The starting design is a helical minibinder of 63 residues, set against a carboxypeptidase regulatory-like domain-containing protein from Nippostrongylus brasiliensis.

Target sequence: MIIGVLGVLLTLQPITAKSVTGTLMCGDKPYPNAKVQLEGTDSMLLWHHISQLTMSDASGKFSVTFDRVPANSMYLSVTHKCNYHGECVLSRAHYFDLKEASAKDSLSVTLDLADDSLGAESCD

Starting design: MEAEEVLYALKNAPPKERLRAVFYGMYMLFKLEKAKKEGYPEAERLMKEIEEEIRRVKEIMRR

Predicted complex (target, then binder):
Amino acid sequence: MIIGVLGVLLTLQPITAKSVTGTLMCGDKPYPNAKVQLEGTDSMLLWHHISQLTMSDASGKFSVTFDRVPANSMYLSVTHKCNYHGECVLSRAHYFDLKEASAKDSLSVTLDLADDSLGAESCD
Amino acid sequence: MEAEEVLYALKNAPPKERLRAVFYGMYMLFKLEKAKKEGYPEAERLMKEIEEEIRRVKEIMRR
């Protein structure tokens, strides 16, 4: 493919790949293998995925990329079993300030999944 | 806006949309708490309604 010279005219235009990175904790320990995906709405409750699905790694870290900020809401959807002993999973959302997300190329967040008040049990 | 739409979603979400309705409800509570501090007269009533519907939906989801 093109190597290193592409776009004196076209590829020097910014490809505005924005990102959310972060670390998931379960109390004092990093939490691996949580499912992480950005979602959002442009109006009312018409939601959609805005990033690919990924998993937190052994250090609890994740990274997702996206191209644009939705008009109404943007949140990180996290599915996990931190401190959970039932037959399903726990899912939570972390909402972003849309002005900040629009202004920055990268957002960073650390979430403690042991904070049960921020999520709900989900039996898919 | 939004608060009434969230209440509608909590009351009417089909099973596979209930988790997202709960997410919207919790976010709306955060926004309404700020509105209450700014003196919006309907904020507390709406918060109570949304809290009740969230509780109801969570109970349904546990079954």

The binder's second helix makes most of the contacts. Its Phe23 lies against the target's strand residues Tyr75, Ser91, Arg92, Ala93 and Tyr95, and its Arg20 forms a salt bridge with the target's Glu39. The first helix meets a target loop at Met44 and Leu45, while the third touches the target's Ala120. All the structures and binding outcomes here are computed, and none is measured. Each mutant is compared with the parent sequence, meaning the best design so far.

What does Y27P do in the binder's second helix?

Prediction: The mutation is disfavored by the calculation. Tyr27 rests on the target's Tyr95, whereas the proline mutant has no reliable pose. Proline removes the aromatic ring and a backbone NH that the helix uses, and either loss could matter.

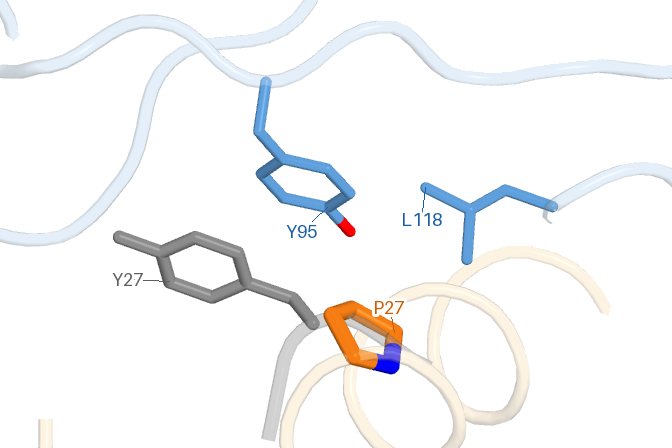
Y27P near the target's Tyr95 and Leu118, with the old side chain gray, the new one orange and target residues blue. Dashes in these pictures mark polar contacts in a single prediction; the description keeps to bonds found in a majority of the models.

How does Y27M fare at the same position?

Prediction: This mutant is expected to be a weaker binder. Methionine suits a helix, yet the complex again becomes uncertain. That suggests the tyrosine side chain itself matters beside the target's Tyr95.

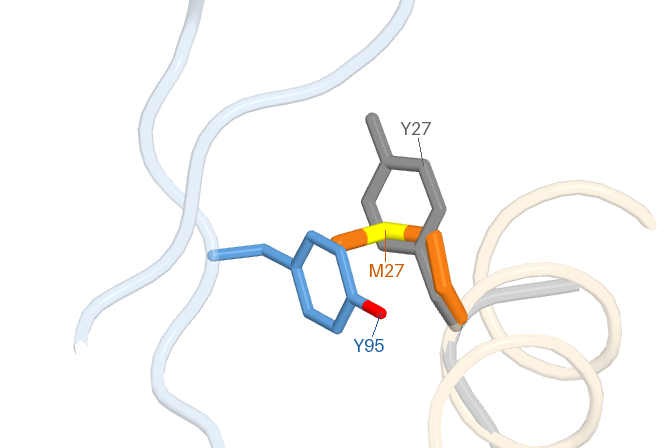
Y27M laid onto the earlier design's pose, beside the target's Tyr95.

What follows from F30M, about a turn farther along?

Prediction: Predicted binding is improved. Phe30 has no consistent partner on the target, but Met30 reaches the target's Leu118. A flexible nonpolar chain may settle against that leucine more easily than a rigid ring does. F30M joins the parent sequence.

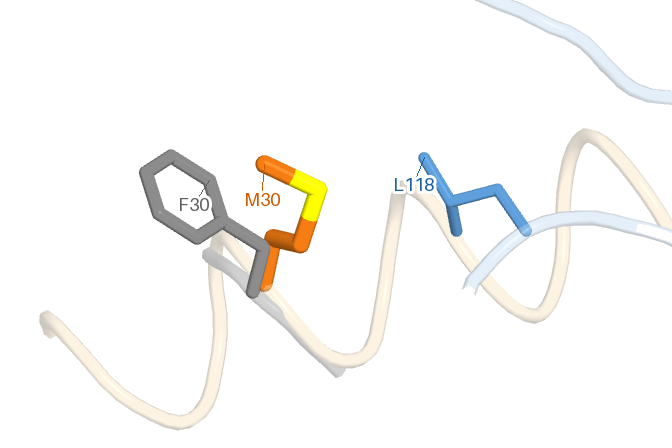
F30M with the target's Leu118.

What happens with R20L?

Prediction: The calculation strongly disfavors it. The binder's Arg20 pairs with the target's Glu39 and lies against its Trp47, while the leucine mutant cannot be placed with confidence. Leucine is shorter and uncharged, so it probably cannot serve an acid and an aromatic ring together.

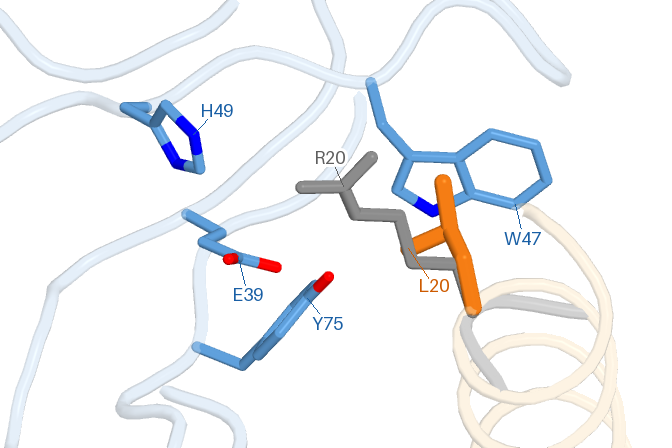
R20L laid onto the earlier design's pose, with the target's Glu39, Trp47, His49 and Tyr75.

What is the effect of adding a hydroxyl through F23Y?

Prediction: The mutation is expected to reduce affinity. Like phenylalanine, Tyr23 contacts the target's Tyr75, Ser91, Arg92 and Ala93, and it adds a hydrogen bond to Ser77. The contacts alone do not explain the loss, though the new bond may not repay the cost of taking a hydroxyl out of water.

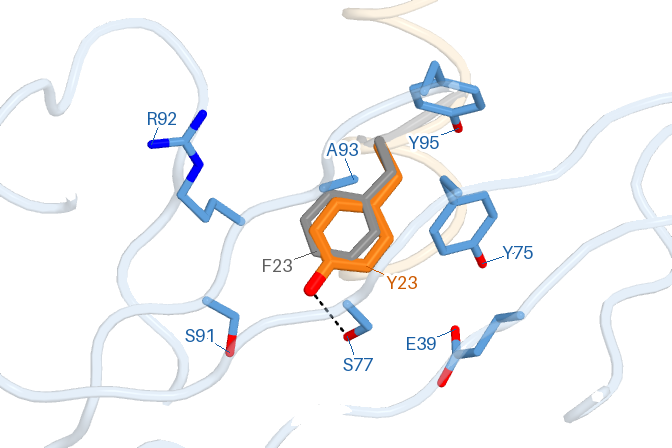
F23Y among target residues including Tyr75, Ser77, Ser91, Arg92 and Ala93.

How does the interface respond to L19K?

Prediction: The change is predicted to be damaging. The binder's Leu19 sits against the target's Ser91, and with lysine there is no dependable pose. Although serine is polar, this spot may suit a compact nonpolar group better than a long charged one.

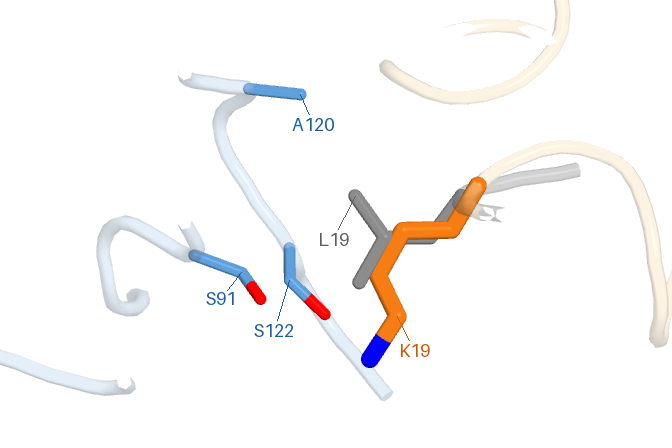
L19K near the target's Ser91, Ala120 and Ser122.

Where does F23A leave the design?

Prediction: A much weaker binder is expected. Phe23 spans the target's Tyr75 and the stretch from Ser91 to Ala93, and the alanine mutant has no convincing placement. A methyl group presumably leaves most of that surface uncovered.

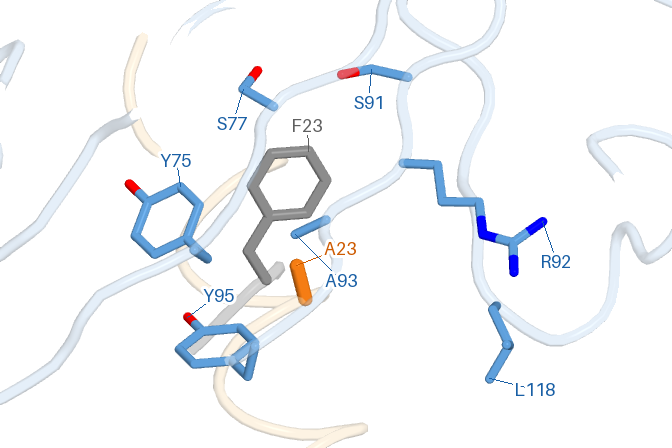
F23A with target residues including Tyr75, Ser91, Arg92 and Ala93.

What comes of placing a ring at position 20 with R20F?

Prediction: Predicted binding is reduced. Phenylalanine could in principle stack on the target's Trp47, but it cannot replace arginine's salt bridge to the target's Glu39, and the pose is uncertain. Nonpolar bulk seems insufficient here.

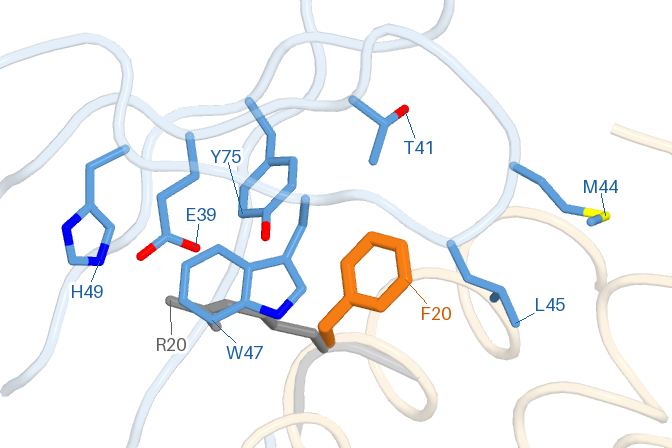
R20F with target residues including Glu39, Trp47, His49 and Tyr75.

Does E17G change anything?

Prediction: It is predicted to be tolerated, with about the same result. The binder's Glu17 only grazes the target's Trp47, and glycine makes no lasting contact, so there is apparently little to lose. Elsewhere, the binder's Tyr24 gains a hydrogen bond to the backbone of the target's Leu45, and its Glu5 leaves the target's Met44. The parent sequence keeps Glu17.

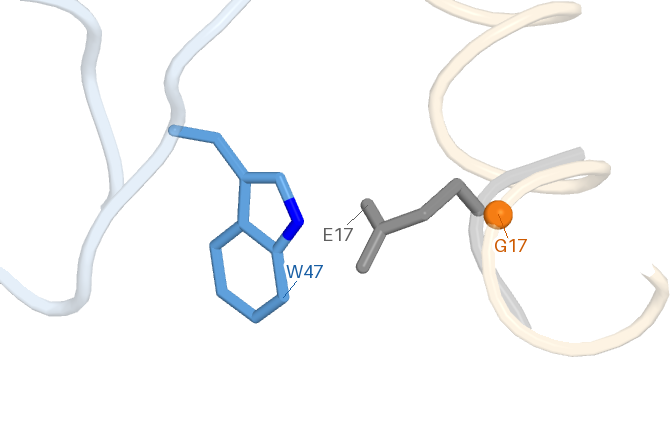
E17G beside the target's Trp47.

What about Y24P?

Prediction: This mutation is expected to reduce affinity sharply. In the parent sequence, Tyr24 leans on the target's Met44, and with proline no trustworthy complex emerges. A proline in the middle of the main binding helix may distort it as well as removing that contact.

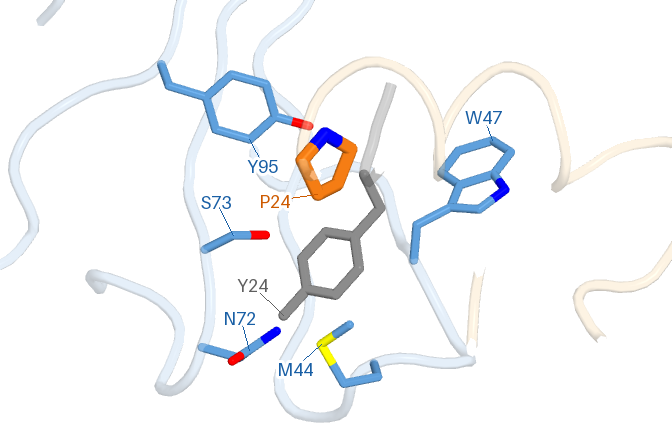
Y24P with target residues including Met44, Trp47 and Tyr95.

How does the charge reversal E2R play out in the first helix?

Prediction: Predicted binding is essentially unchanged. Glu2 touches the target's Met44, whereas Arg2 finds no regular partner, and the binder's Tyr24 picks up a contact with the target's Tyr95. The sign of the charge at position 2 appears to matter little, and the mutation is not kept.

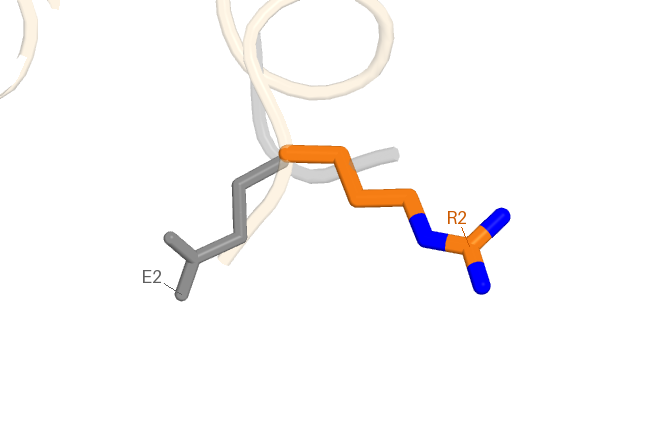
E2R with the old binder laid onto the new pose, where no target residue is close enough to be drawn.

What does an acid do at position 23, as in F23E?

Prediction: It is predicted to be severely damaging. The phenylalanine ring no longer covers the target's Tyr75, Ser91, Arg92 and Ala93, and the binder's position becomes doubtful. Even with that arginine nearby, a charged group is probably a poor substitute for a broad nonpolar face.

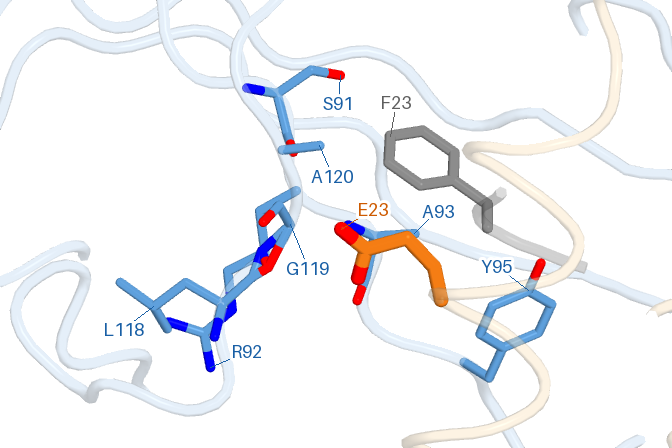
F23E with target residues including Ser91, Arg92, Ala93 and Tyr95.

How does the calculation treat M26Y?

Prediction: The mutant is favored. Tyr26 keeps methionine's contacts with the target's Leu118 and Gly119 and adds a hydrogen bond to the Gly119 backbone, which plausibly helps fix the helix in place.

Other contacts shift too. The binder's Val6 meets the target's Met44, and its Tyr27 gains a contact with Ser73 and a hydrogen bond to the backbone of Asn72. Meanwhile, the binder's Arg20 loses its salt bridge and its Met30 leaves the target's Leu118, so the gain may not come from one bond alone. The parent sequence now carries F30M and M26Y.

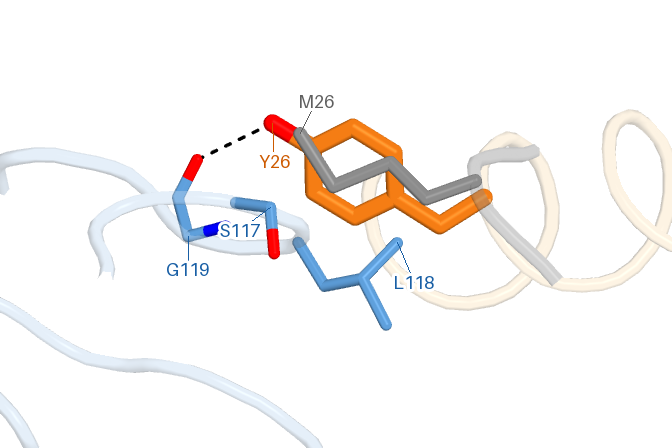
M26Y with the target's Ser117, Leu118 and Gly119.

On this background, what is the result of F23M?

Prediction: Predicted binding is greatly reduced. Phe23 now makes a hydrogen bond from its backbone to the target's Tyr95 alongside its usual ring contacts, while the methionine mutant has no reliable pose. Being nonpolar is apparently not enough, and the flat shape of the ring seems to count.

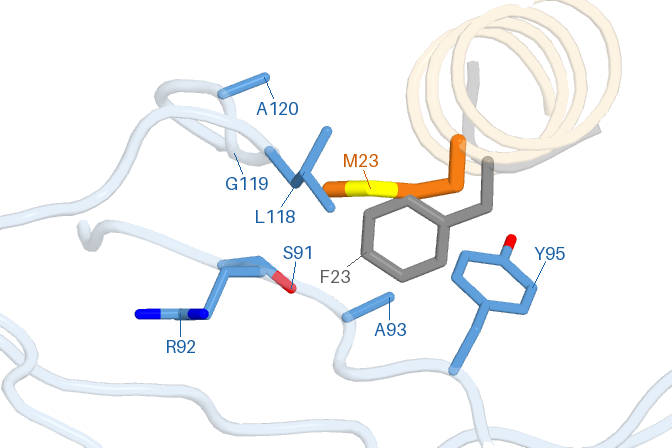
F23M with target residues including Ser91, Arg92, Ala93 and Tyr95.

What happens when E2G removes the side chain at position 2?

Prediction: The mutant is expected to be a far weaker binder. Gly2 only brushes the target's Met44, which Glu2 lies against, and the binder's Val6 also loses that methionine, although its Arg20 regains the salt bridge to the target's Glu39. Since E2R gave up its Met44 contact at no predicted cost, that contact alone is an unlikely explanation. Glycine may loosen the start of the first helix.

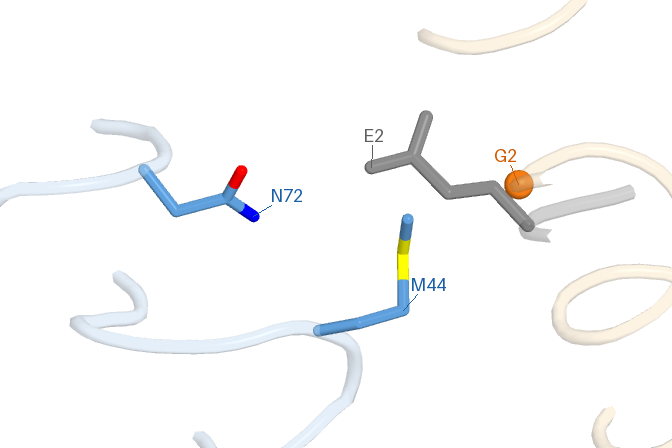
E2G near the target's Met44 and Asn72.

How does R20Y compare with the parent sequence?

Prediction: It is heavily disfavored by the calculation. Here the binder's Arg20 contacts only the target's Trp47, while Tyr20 touches both Trp47 and Glu39 and hydrogen bonds to the latter. These added contacts do not account for the result. Leucine, phenylalanine and tyrosine all lack arginine's positive charge, which may matter near Glu39 even without a steady salt bridge.

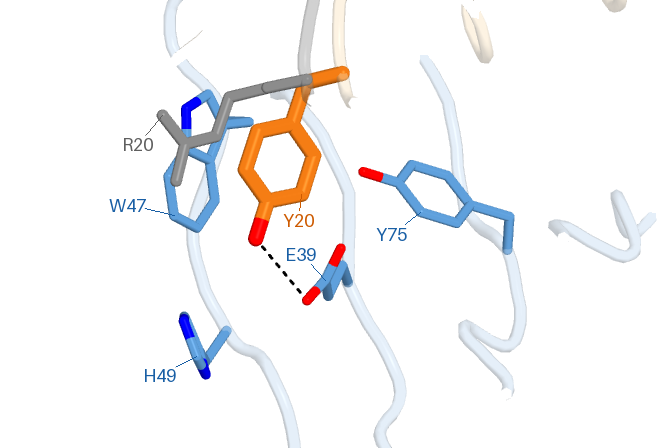
R20Y with the target's Glu39, Trp47, His49 and Tyr75.

What does Y27L bring?

Prediction: A large drop in affinity is expected. The binder's Tyr27 lies against the target's Ser73 and Tyr95 and hydrogen bonds to the Asn72 backbone, whereas the leucine mutant cannot be placed reliably. Leucine lacks both the reach and the polar tip that this arrangement seems to need.

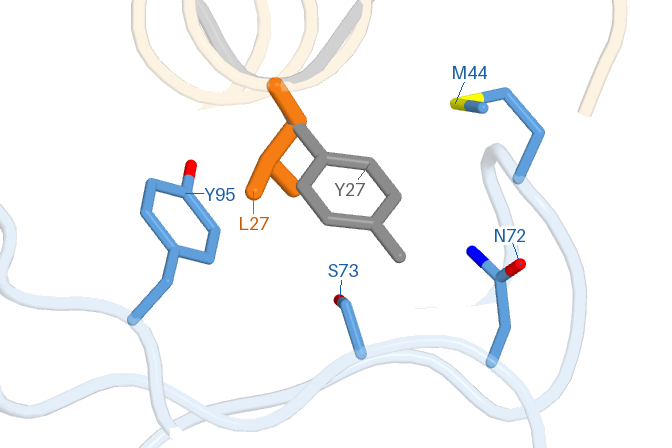
Y27L laid onto the earlier design's pose, with the target's Met44, Asn72, Ser73 and Tyr95.

What is the consequence of Y24R?

Prediction: The mutation is predicted to be advantageous. Tyr24 contacts the target's Thr41 and Leu45 and hydrogen bonds to the Leu45 backbone. Arg24 keeps Thr41 but moves both its packing and its hydrogen bond to Met44. Its long, flexible chain may fit this loop better while offering a donor to a backbone carbonyl.

Elsewhere, the binder's Glu5 meets the target's Leu45, its Glu17 hydrogen bonds to Trp47, and its Arg20 recovers the salt bridge with Glu39. Y24R is carried into the parent sequence.

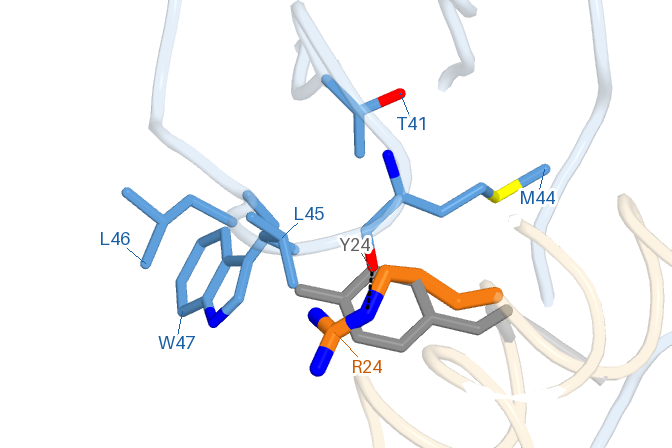
Y24R with the target's Thr41, Met44, Leu45, Leu46 and Trp47.

What does removing a hydroxyl through Y27F do?

Prediction: The calculation disfavors it by a wide margin. The binder's Tyr27 touches the target's Met44, Asn72, Ser73 and Tyr95, and the phenylalanine mutant has no dependable pose despite keeping the ring. This points to the hydroxyl, and probably its bond to the Asn72 backbone, a group that proline, methionine and leucine also lack.

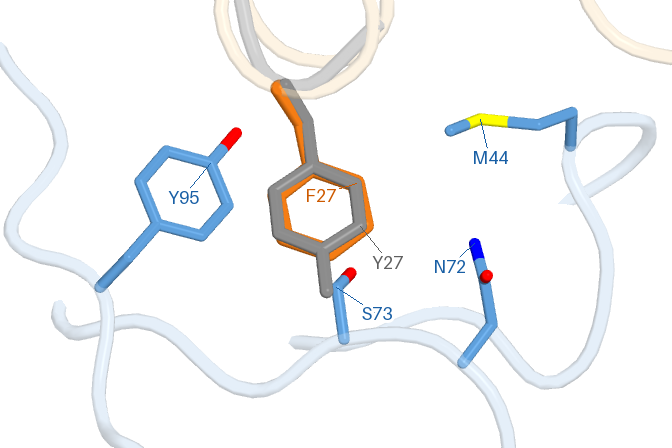
Y27F laid onto the earlier design's pose, with the target's Met44, Asn72, Ser73 and Tyr95.

The best design overall combines F30M, M26Y and Y24R. It is predicted to bind far better than the starting design, and its interface is modelled with confidence.

Final design: MEAEEVLYALKNAPPKERLRAVFRGYYMLMKLEKAKKEGYPEAERLMKEIEEEIRRVKEIMRR

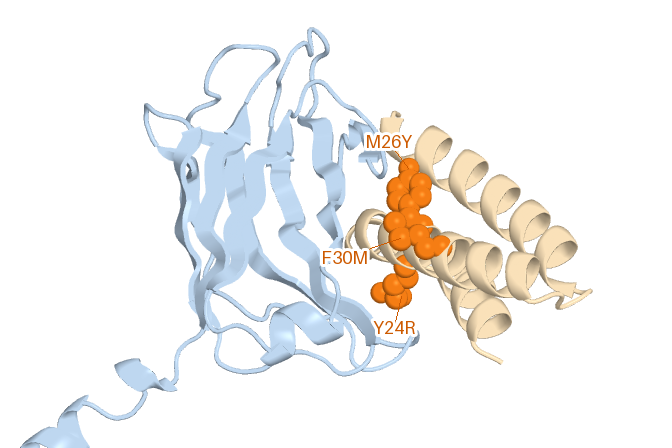
The whole final complex, with the target pale blue, the binder pale orange and the side chains that differ from the start as orange spheres.

So what does this target want from a binder? The predictions favor a helix that presents Phe23 to the target's strands at Tyr75 and Ser91 to Ala93, flanked by a nonpolar Leu19 and a positive Arg20 near the target's Glu39 and Trp47. They also favor side chains that both pack and hydrogen bond to the target's backbone: Arg24 at Met44, Tyr26 at Gly119 and Tyr27 at Asn72. A flexible Met30 covers the target's Leu118 and Tyr95. In the final model, the first helix adds contacts with the target's Met44 and Leu45, and the third with Gly119 through Cys123, including a salt bridge from the binder's Arg62 to Glu121.

The calculations tolerate glycine at binder position 17 and arginine at position 2. They argue against proline in the main binding helix, glycine at position 2, lysine at 19, an uncharged residue at 20, and even the closest aromatic substitutes for Phe23 and Tyr27.